# Reshaping a nanobody against the mRNA interferase YafQ

The target was YafQ, a bacterial toxin that cleaves mRNA. All structures and outcomes described here came from model predictions, and none from experiment.

Target sequence: MELKLSGQFKKDLKRYKHNREKLRDLKRILTCLQATGAVPLAYNPHKLTGEYEGCLECHIQSDFLLIWYDKQKPVIKLLRLGTHSELFKKY

Starting nanobody: QVQLVESGGGLVQPGGSLRLSCAASGFTSVIDSLYAIGWFRQAPGQGLEAVAAISWDGDYIYYADSVKGRFTISRDNSKNTLYLQMNSLRAEDTAVYYCAAAWIGFSGRASDVDYWGQGTLVTVSS

Co-folded model of the target and the binder:
Amino acid sequence: MELKLSGQFKKDLKRYKHNREKLRDLKRILTCLQATGAVPLAYNPHKLTGEYEGCLECHIQSDFLLIWYDKQKPVIKLLRLGTHSELFKKY
Amino acid sequence: QVQLVESGGGLVQPGGSLRLSCAASGFTSVIDSLYAIGWFRQAPGQGLEAVAAISWDGDYIYYADSVKGRFTISRDNSKNTLYLQMNSLRAEDTAVYYCAAAWIGFSGRASDVDYWGQGTLVTVSS
Repeated sequence: MELKLSGQFKKDLKRYKHNREKLRDLKRILTCLQATGAVPLAYNPHKLTGEYEGCLECHIQSDFLLIWYDKQKPVIKLLRLGTHSELFKKY
Repeated sequence: QVQLVESGGGLVQPGGSLRLSCAASGFTSVIDSLYAIGWFRQAPGQGLEAVAAISWDGDYIYYADSVKGRFTISRDNSKNTLYLQMNSLRAEDTAVYYCAAAWIGFSGRASDVDYWGQGTLVTVSS
């Protein structure tokens, strides 16, 4: 699979640049996603509705989420990274 | 199989300048493109000290307080090469300088480094 990082994913990623535990877990998940096109079931991958309709989400940690779009395989677009409140908050 | 190869070390007088290079190879995927690259040094009988680092996208740059204003880190992603311009060198800058890579960014801890170079010796002496 070919991973593509959205501009917002890159901004999200910078918020975590010093959190080595989260980054190690993220790297494991991204490696699996690149190799197989899927995230291990232990991370609870599931489809989203609403704002992210058609996208997938997993729990890297209990409140550390990855959102991606896989409908254009072999390209997988990484969209968002962060806590539930960061990714789904409204004004 | 990421490899980091340093060059540009040598003997220089106090107040002089050197430019170190680190050639990086084996970065084959987009995940690998997210490595921050930087420099550690080890003076004789001392532990490793983080000197300077640059994030994967170039937006974040770290310098140790001891080198701020004297050293400049830069990165040429088209050549996968990292540079350290060292100006106004002092005897306490004498060390083996190691290129290092850590995913996304450095914390300043050597234990967070994923890949090390072989080292290049810098000696500052009159």

Positions are counted sequentially along each chain, without an antibody numbering scheme.

The starting design met YafQ with all three binding loops. In CDR1, V30, I31 and L34 covered a patch formed by target L3, L5, K27, L30 and Q34, while Y35 hydrogen-bonded to target K27. In CDR2, W56 rested against target K10, and D57 and D59 formed salt bridges with target K14. In CDR3, W103 lay against the target's helical residues L23, L26, K27 and L30 and made a backbone hydrogen bond to target R20. Binder I104 touched target L13, K17 and L23, and binder D112 leaned on target R20.

## Design 1: I to V at position 104

Shortening this CDR3 side chain was predicted to be helpful. Valine kept isoleucine's contacts with target L13, K17 and L23, and binder L34 now reached target L13 too. Removing a methyl group may have let the neighboring loops settle more closely. This design became the current lead.

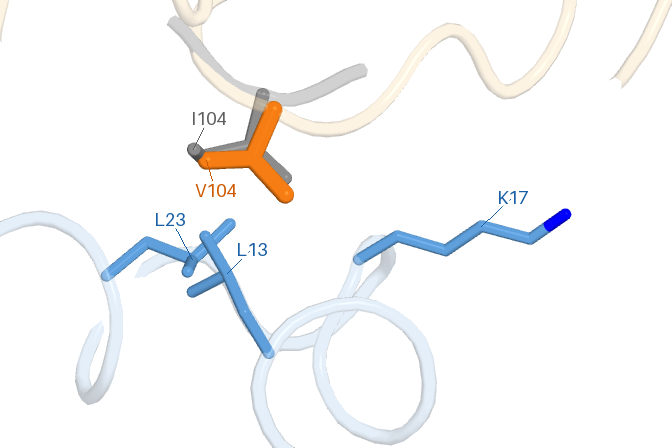
I to V at position 104 is shown beside target L13, K17 and L23, with the old side chain gray, the new one orange and target residues blue. In every panel, a dashed line is a polar contact in that particular model; the text follows the consensus of the predictions, so the two can differ.

## Design 2: W to F at position 103

With phenylalanine at this CDR3 position, the nanobody underperformed the lead in silico. The smaller ring still met target L23 and K27 but no longer reached L26 or L30, and binder I31 lost target K27. A backbone hydrogen bond to target R20 and a salt bridge from binder D114 to target K27 apparently could not make up for the reduced hydrophobic coverage. W103 stayed.

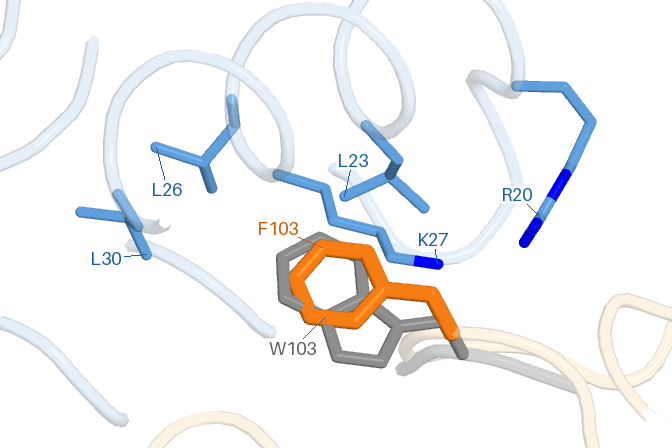
W to F at position 103 appears with target R20, L23, L26, K27 and L30.

## Design 3: W to L at position 103 and D to Y at position 112

These CDR3 substitutions produced a large predicted loss and were dropped. In the lead, W103 spanned the target's helical leucines and D112 touched target R20, but the variant could not be placed reliably. Losing the broad indole ring was a plausible cause, although the two changes were not separated.

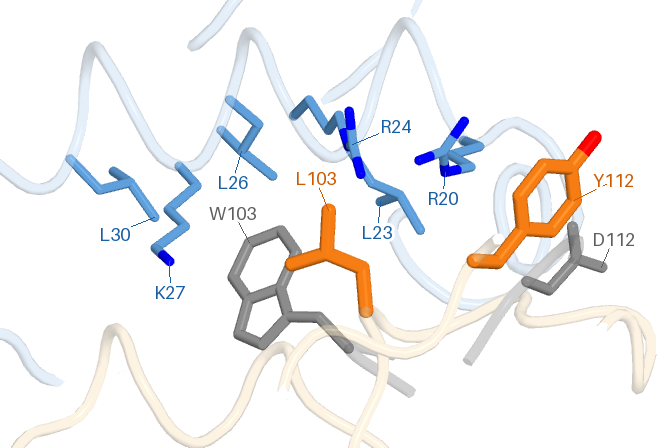
W to L at position 103 and D to Y at position 112 are shown along the target stretch from R20 to L30.

## Design 4: V to F at position 104 and D to A at position 112

This pair made a far poorer predicted binder, so the lead stood. No dependable binding geometry emerged. Phenylalanine may have crowded the space valine occupied between target L13, K17 and L23, while alanine offered less surface to target R20.

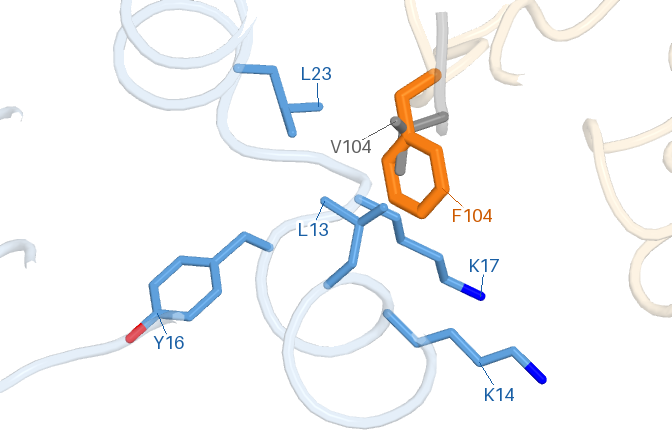
V to F at position 104 is drawn among target L13, K14, Y16, K17 and L23.

## Design 5: L to K at position 34 and Y to L at position 35

Changing these CDR1 neighbors was predicted to be very harmful, and neither substitution was kept. The variant's position on YafQ was uncertain. Lysine brought a charge to where leucine had touched target L5 and L13, and replacing tyrosine removed a side chain able to hydrogen-bond with target K27. Either could have mattered.

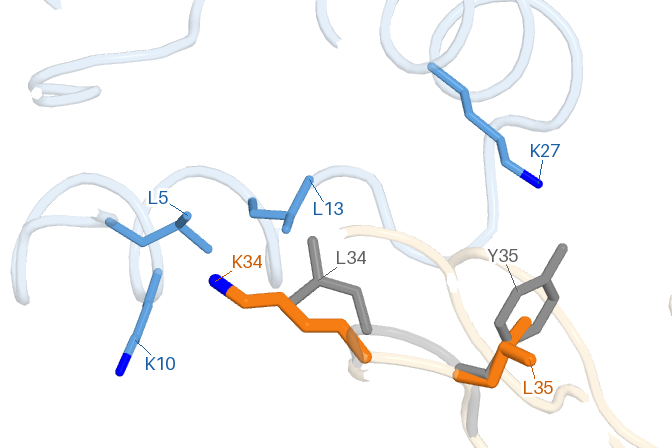
L to K at position 34 and Y to L at position 35 are overlaid on the earlier pose, near target L5, K10, L13 and K27.

## Design 6: D to L at position 57

Leucine at this CDR2 position was expected to give a much weaker binder. Aspartate had paired with the positive charge of target K14, whereas leucine found no lasting partner. Binder I31 also lost target K27, although binder S29 gained a hydrogen bond to target Q34. This lysine-rich edge of the site seemed to suit a polar residue at 57, and the lead was retained.

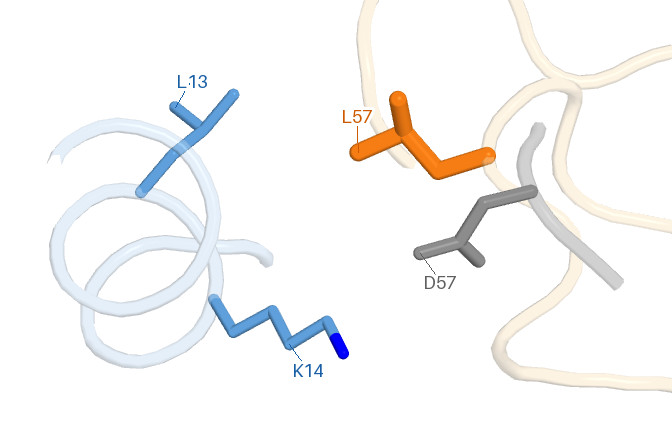
D to L at position 57 is shown with target L13 and K14.

## Design 7: D to Q at position 112

This CDR3 substitution was predicted to be harmless, with no clear benefit. Glutamine rested against target R20 as aspartate had, suggesting that the contact did not require a negative charge. The current lead was unchanged.

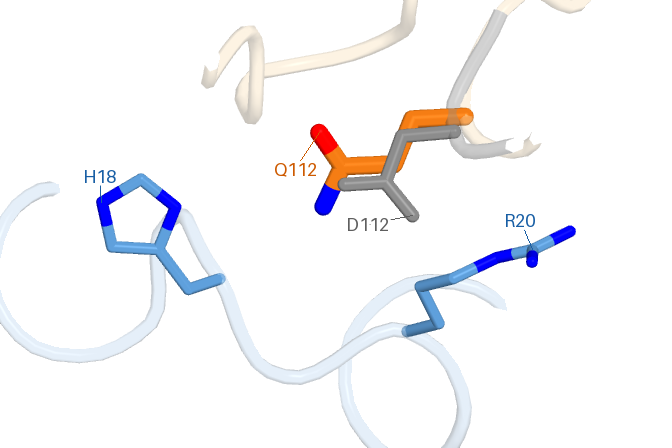
D to Q at position 112 appears beside target H18 and R20.

## Design 8: S to K at position 107

Lysine here in CDR3 brought a predicted loss and was not adopted. Serine had only grazed target H18, while lysine lay against it, and binder S29 gained a hydrogen bond to target Q34. These added contacts did not explain the result. One possibility was that extra positive charge suited this basic surface poorly.

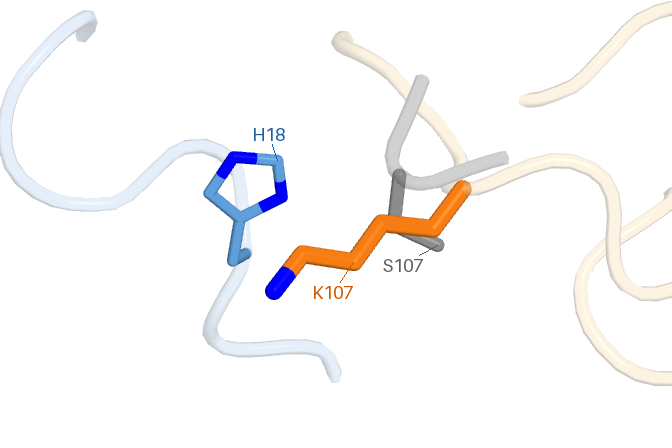
S to K at position 107 is drawn next to target H18.

## Design 9: I to L at position 31, W to F at position 103 and V to F at position 104

The triple substitution underperformed badly in silico and was discarded. It altered a CDR1 contact with target L3, K27, L30 and Q34 along with both central hydrophobic residues of CDR3, and it yielded no trustworthy pose. All three side chains remained hydrophobic, which suggested that shape mattered as well as greasiness.

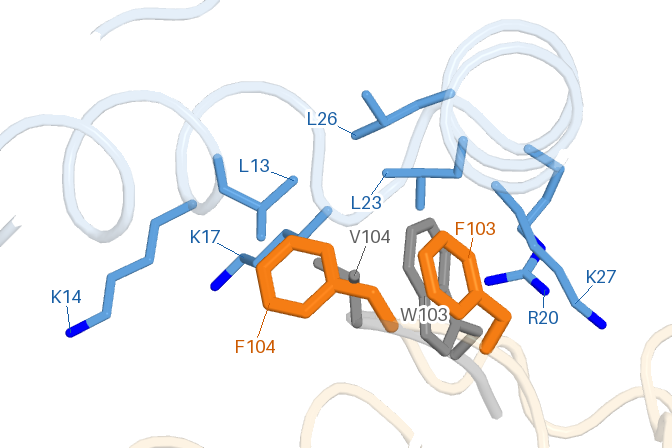
V to F at position 104 and W to F at position 103 are shown with target residues including L13, K17, L23 and K27.

## Design 10: V to W at position 30 and V to E at position 104

A large predicted loss followed these substitutions, and both valines stayed. The complex was too uncertain for contacts to be read. Tryptophan may have been too bulky against the target's strand residues L3 and L5, or glutamate may have been costly to bury beside target L13 and L23, even with K17 nearby.

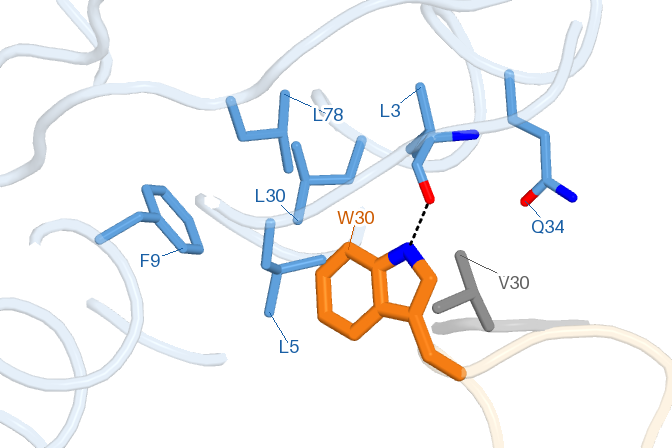
V to W at position 30 appears among target L3, L5, F9, L30, Q34 and L78.

## Design 11: A to E at position 102 and D to Y at position 112

Together, these CDR3 substitutions outperformed the lead in silico. Alanine had made no consistent contact, but glutamate lay against target R20 and formed a salt bridge with it. Tyrosine kept position 112 against the same arginine, and binder D114 gained a salt bridge to target K27. An acid and an aromatic ring can complement arginine's charge and flat face, though neither substitution could be credited alone. Both joined V104 in the new lead.

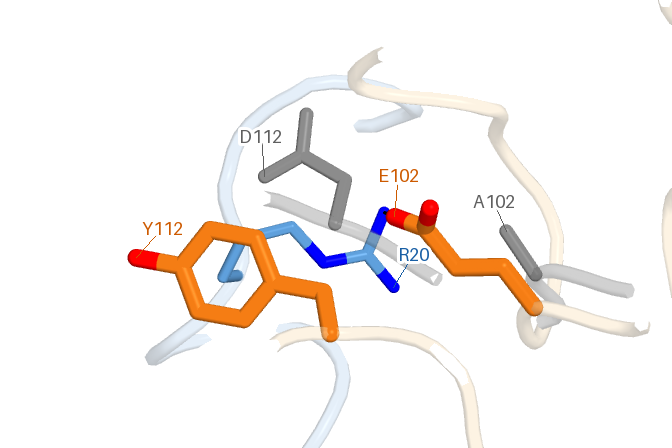
A to E at position 102 and D to Y at position 112 are shown with target R20.

## Design 12: I to L at position 31 and W to F at position 103

This variant was a poorer predicted binder than the new lead and was set aside. Binder L31 touched target L30, T31 and Q34 but gave up L3 and K27, while binder F103 fell short of target L26 and L30. The hydrogen bond from binder Y35 to target K27 also disappeared. New contacts from binder S29 to target Q34 and binder D57 to target K14 apparently did not compensate.

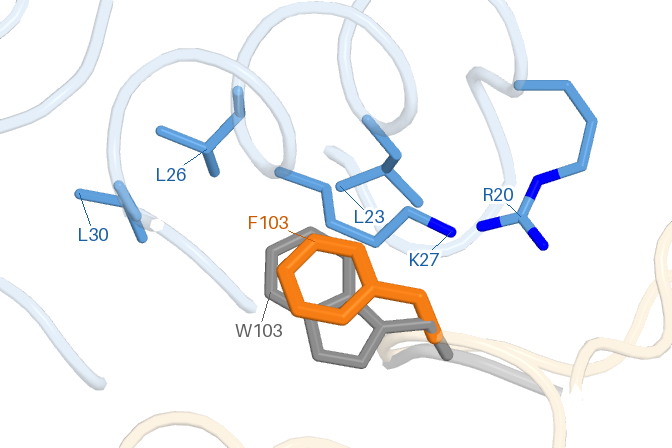
W to F at position 103 is drawn against target R20, L23, L26, K27 and L30.

## Design 13: I to L at position 31, D to L at position 57 and W to F at position 103

The combination was predicted to be harmful, leaving the lead in place. Binder L31 shifted as before, and binder L57 touched target K14 without the former salt bridge. Binder F103 retained target L26 this time but lost L30 and the backbone bond to R20. In CDR1, S29 gained its bond to target Q34, while L34 and Y35 lost target L13 and K27, respectively. The damage could not be assigned to one substitution.

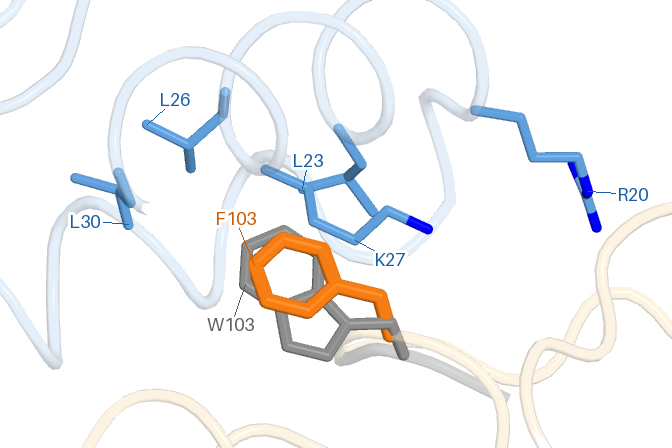
Target R20, L23, L26, K27 and L30 are shown around W to F at position 103.

## Design 14: W to F at position 103

Made alone in the current lead, this substitution was again expected to give a weaker binder. Contacts with target L26 and L30 vanished, and binder I31 and Y35 both lost target K27, although binder D57 added packing against target K14. Tryptophan, which was kept, seemed both to cover the helix and to support the neighboring CDR1 contacts.

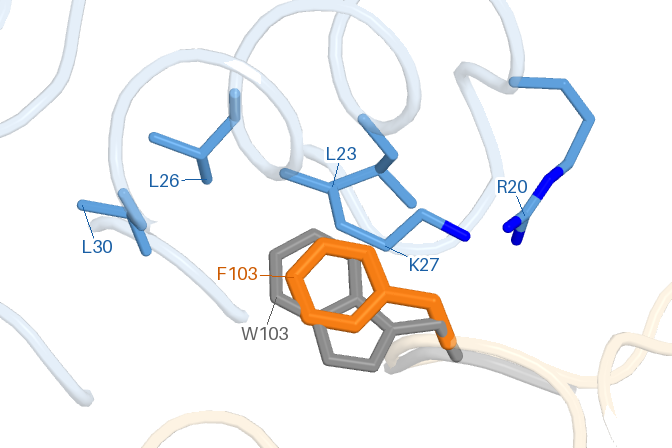
The close-up shows W to F at position 103 with target R20, L23, L26, K27 and L30.

## Design 15: W to F at position 56 and W to E at position 103

Replacing both tryptophans caused a large predicted loss, and the lead stood. In that lead, binder W56 rested on target K14 and binder W103 covered the helical leucines. The variant had no reliable placement. A charged glutamate facing those leucines was a likely problem, though the smaller ring at 56 may have contributed.

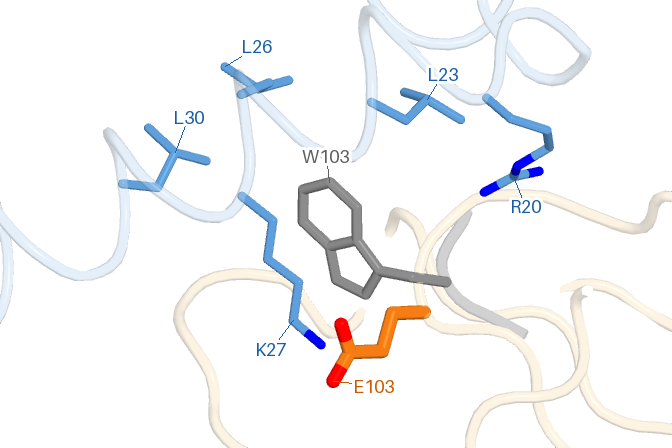
W to E at position 103 is overlaid on the earlier pose, beside target R20, L23, L26, K27 and L30.

## Design 16: W to F at position 103 and Y to D at position 112

This pair underperformed in silico and was not carried forward. Phenylalanine once more missed target L26 and L30, and binder I31 lost target K27. The restored aspartate only brushed target R20. Since phenylalanine alone had already been unfavorable, the result said little about the separate value of Y112.

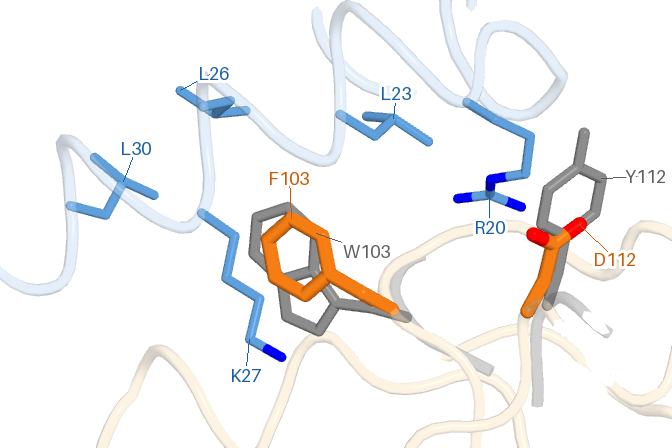
W to F at position 103 and Y to D at position 112 appear with target R20, L23, L26, K27 and L30.

## Design 17: S to N at position 55, D to N at position 57 and G to L at position 58

These CDR2 substitutions gave a predicted gain, and all three were kept. Position 55 had no steady partner before or after. Binder N57 traded the salt bridge with target K14 for a hydrogen bond to target K10. Where glycine had made no lasting contact, binder L58 lay against target K10 and L13 and formed a backbone hydrogen bond with target K14.

Other contacts shifted too. Binder D59 exchanged its salt bridge with target K14 for a backbone hydrogen bond, binder Y60 reached target K17, and binder I31 added target T31, while binder E102 let go of target R20. New packing and hydrogen bonds appeared to outweigh the lost charge pairs, though no substitution was tested alone.

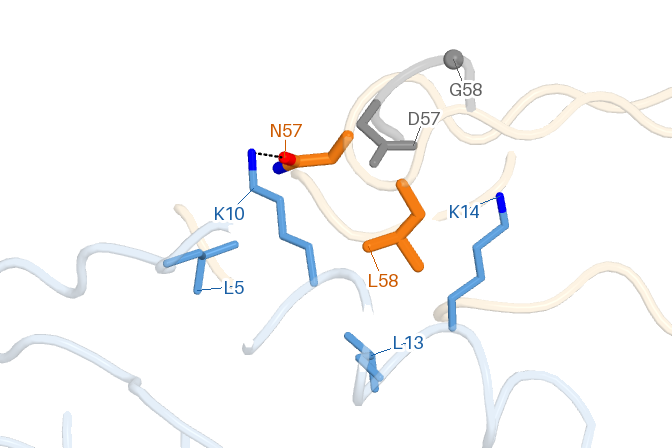
G to L at position 58 and D to N at position 57 are shown near target L5, K10, L13 and K14, with the old binder overlaid on the new pose.

## The final design

Design 17 was the best overall and a far better predicted binder than the start. It carried N55, N57 and L58 in CDR2, and E102, V104 and Y112 in CDR3.

Final sequence: QVQLVESGGGLVQPGGSLRLSCAASGFTSVIDSLYAIGWFRQAPGQGLEAVAAINWNLDYIYYADSVKGRFTISRDNSKNTLYLQMNSLRAEDTAVYYCAAEWVGFSGRASYVDYWGQGTLVTVSS

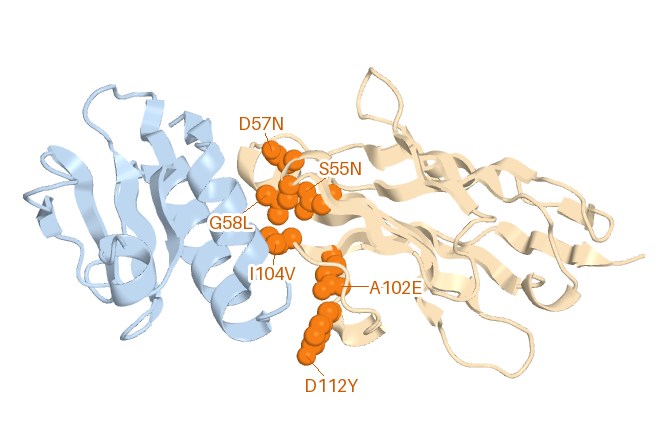
The whole final complex is shown with the target pale blue, the binder pale orange and the side chains that differ from the start as orange spheres.

## What YafQ wants from a binder

The predictions favored closely fitted hydrophobic side chains over the target's leucines. In CDR3, that meant a broad tryptophan at 103 across target L23, L26, K27 and L30, and a compact valine at 104 between target L13, K17 and L23. Binder V30, I31 and L34 extended this surface toward target L3 and L5, and binder L58 added to it at target L13.

Around that core, the favored design met the target's basic residues with polar and aromatic partners. Binder Y35 and D114 engaged target K27, binder N57 bonded to target K10, binder D59 and Y60 together covered target K14 and K17, and binder Y112 lay against target R20. Position 112 tolerated several side chains, and individual salt bridges could be given up when other contacts replaced them.

The predictions disfavored shrinking W103, even to phenylalanine, and placing leucine at 57 or lysine at 107. Combinations that put extra bulk or charge at 30, 34 or 104 also fared very poorly, although those effects were never isolated.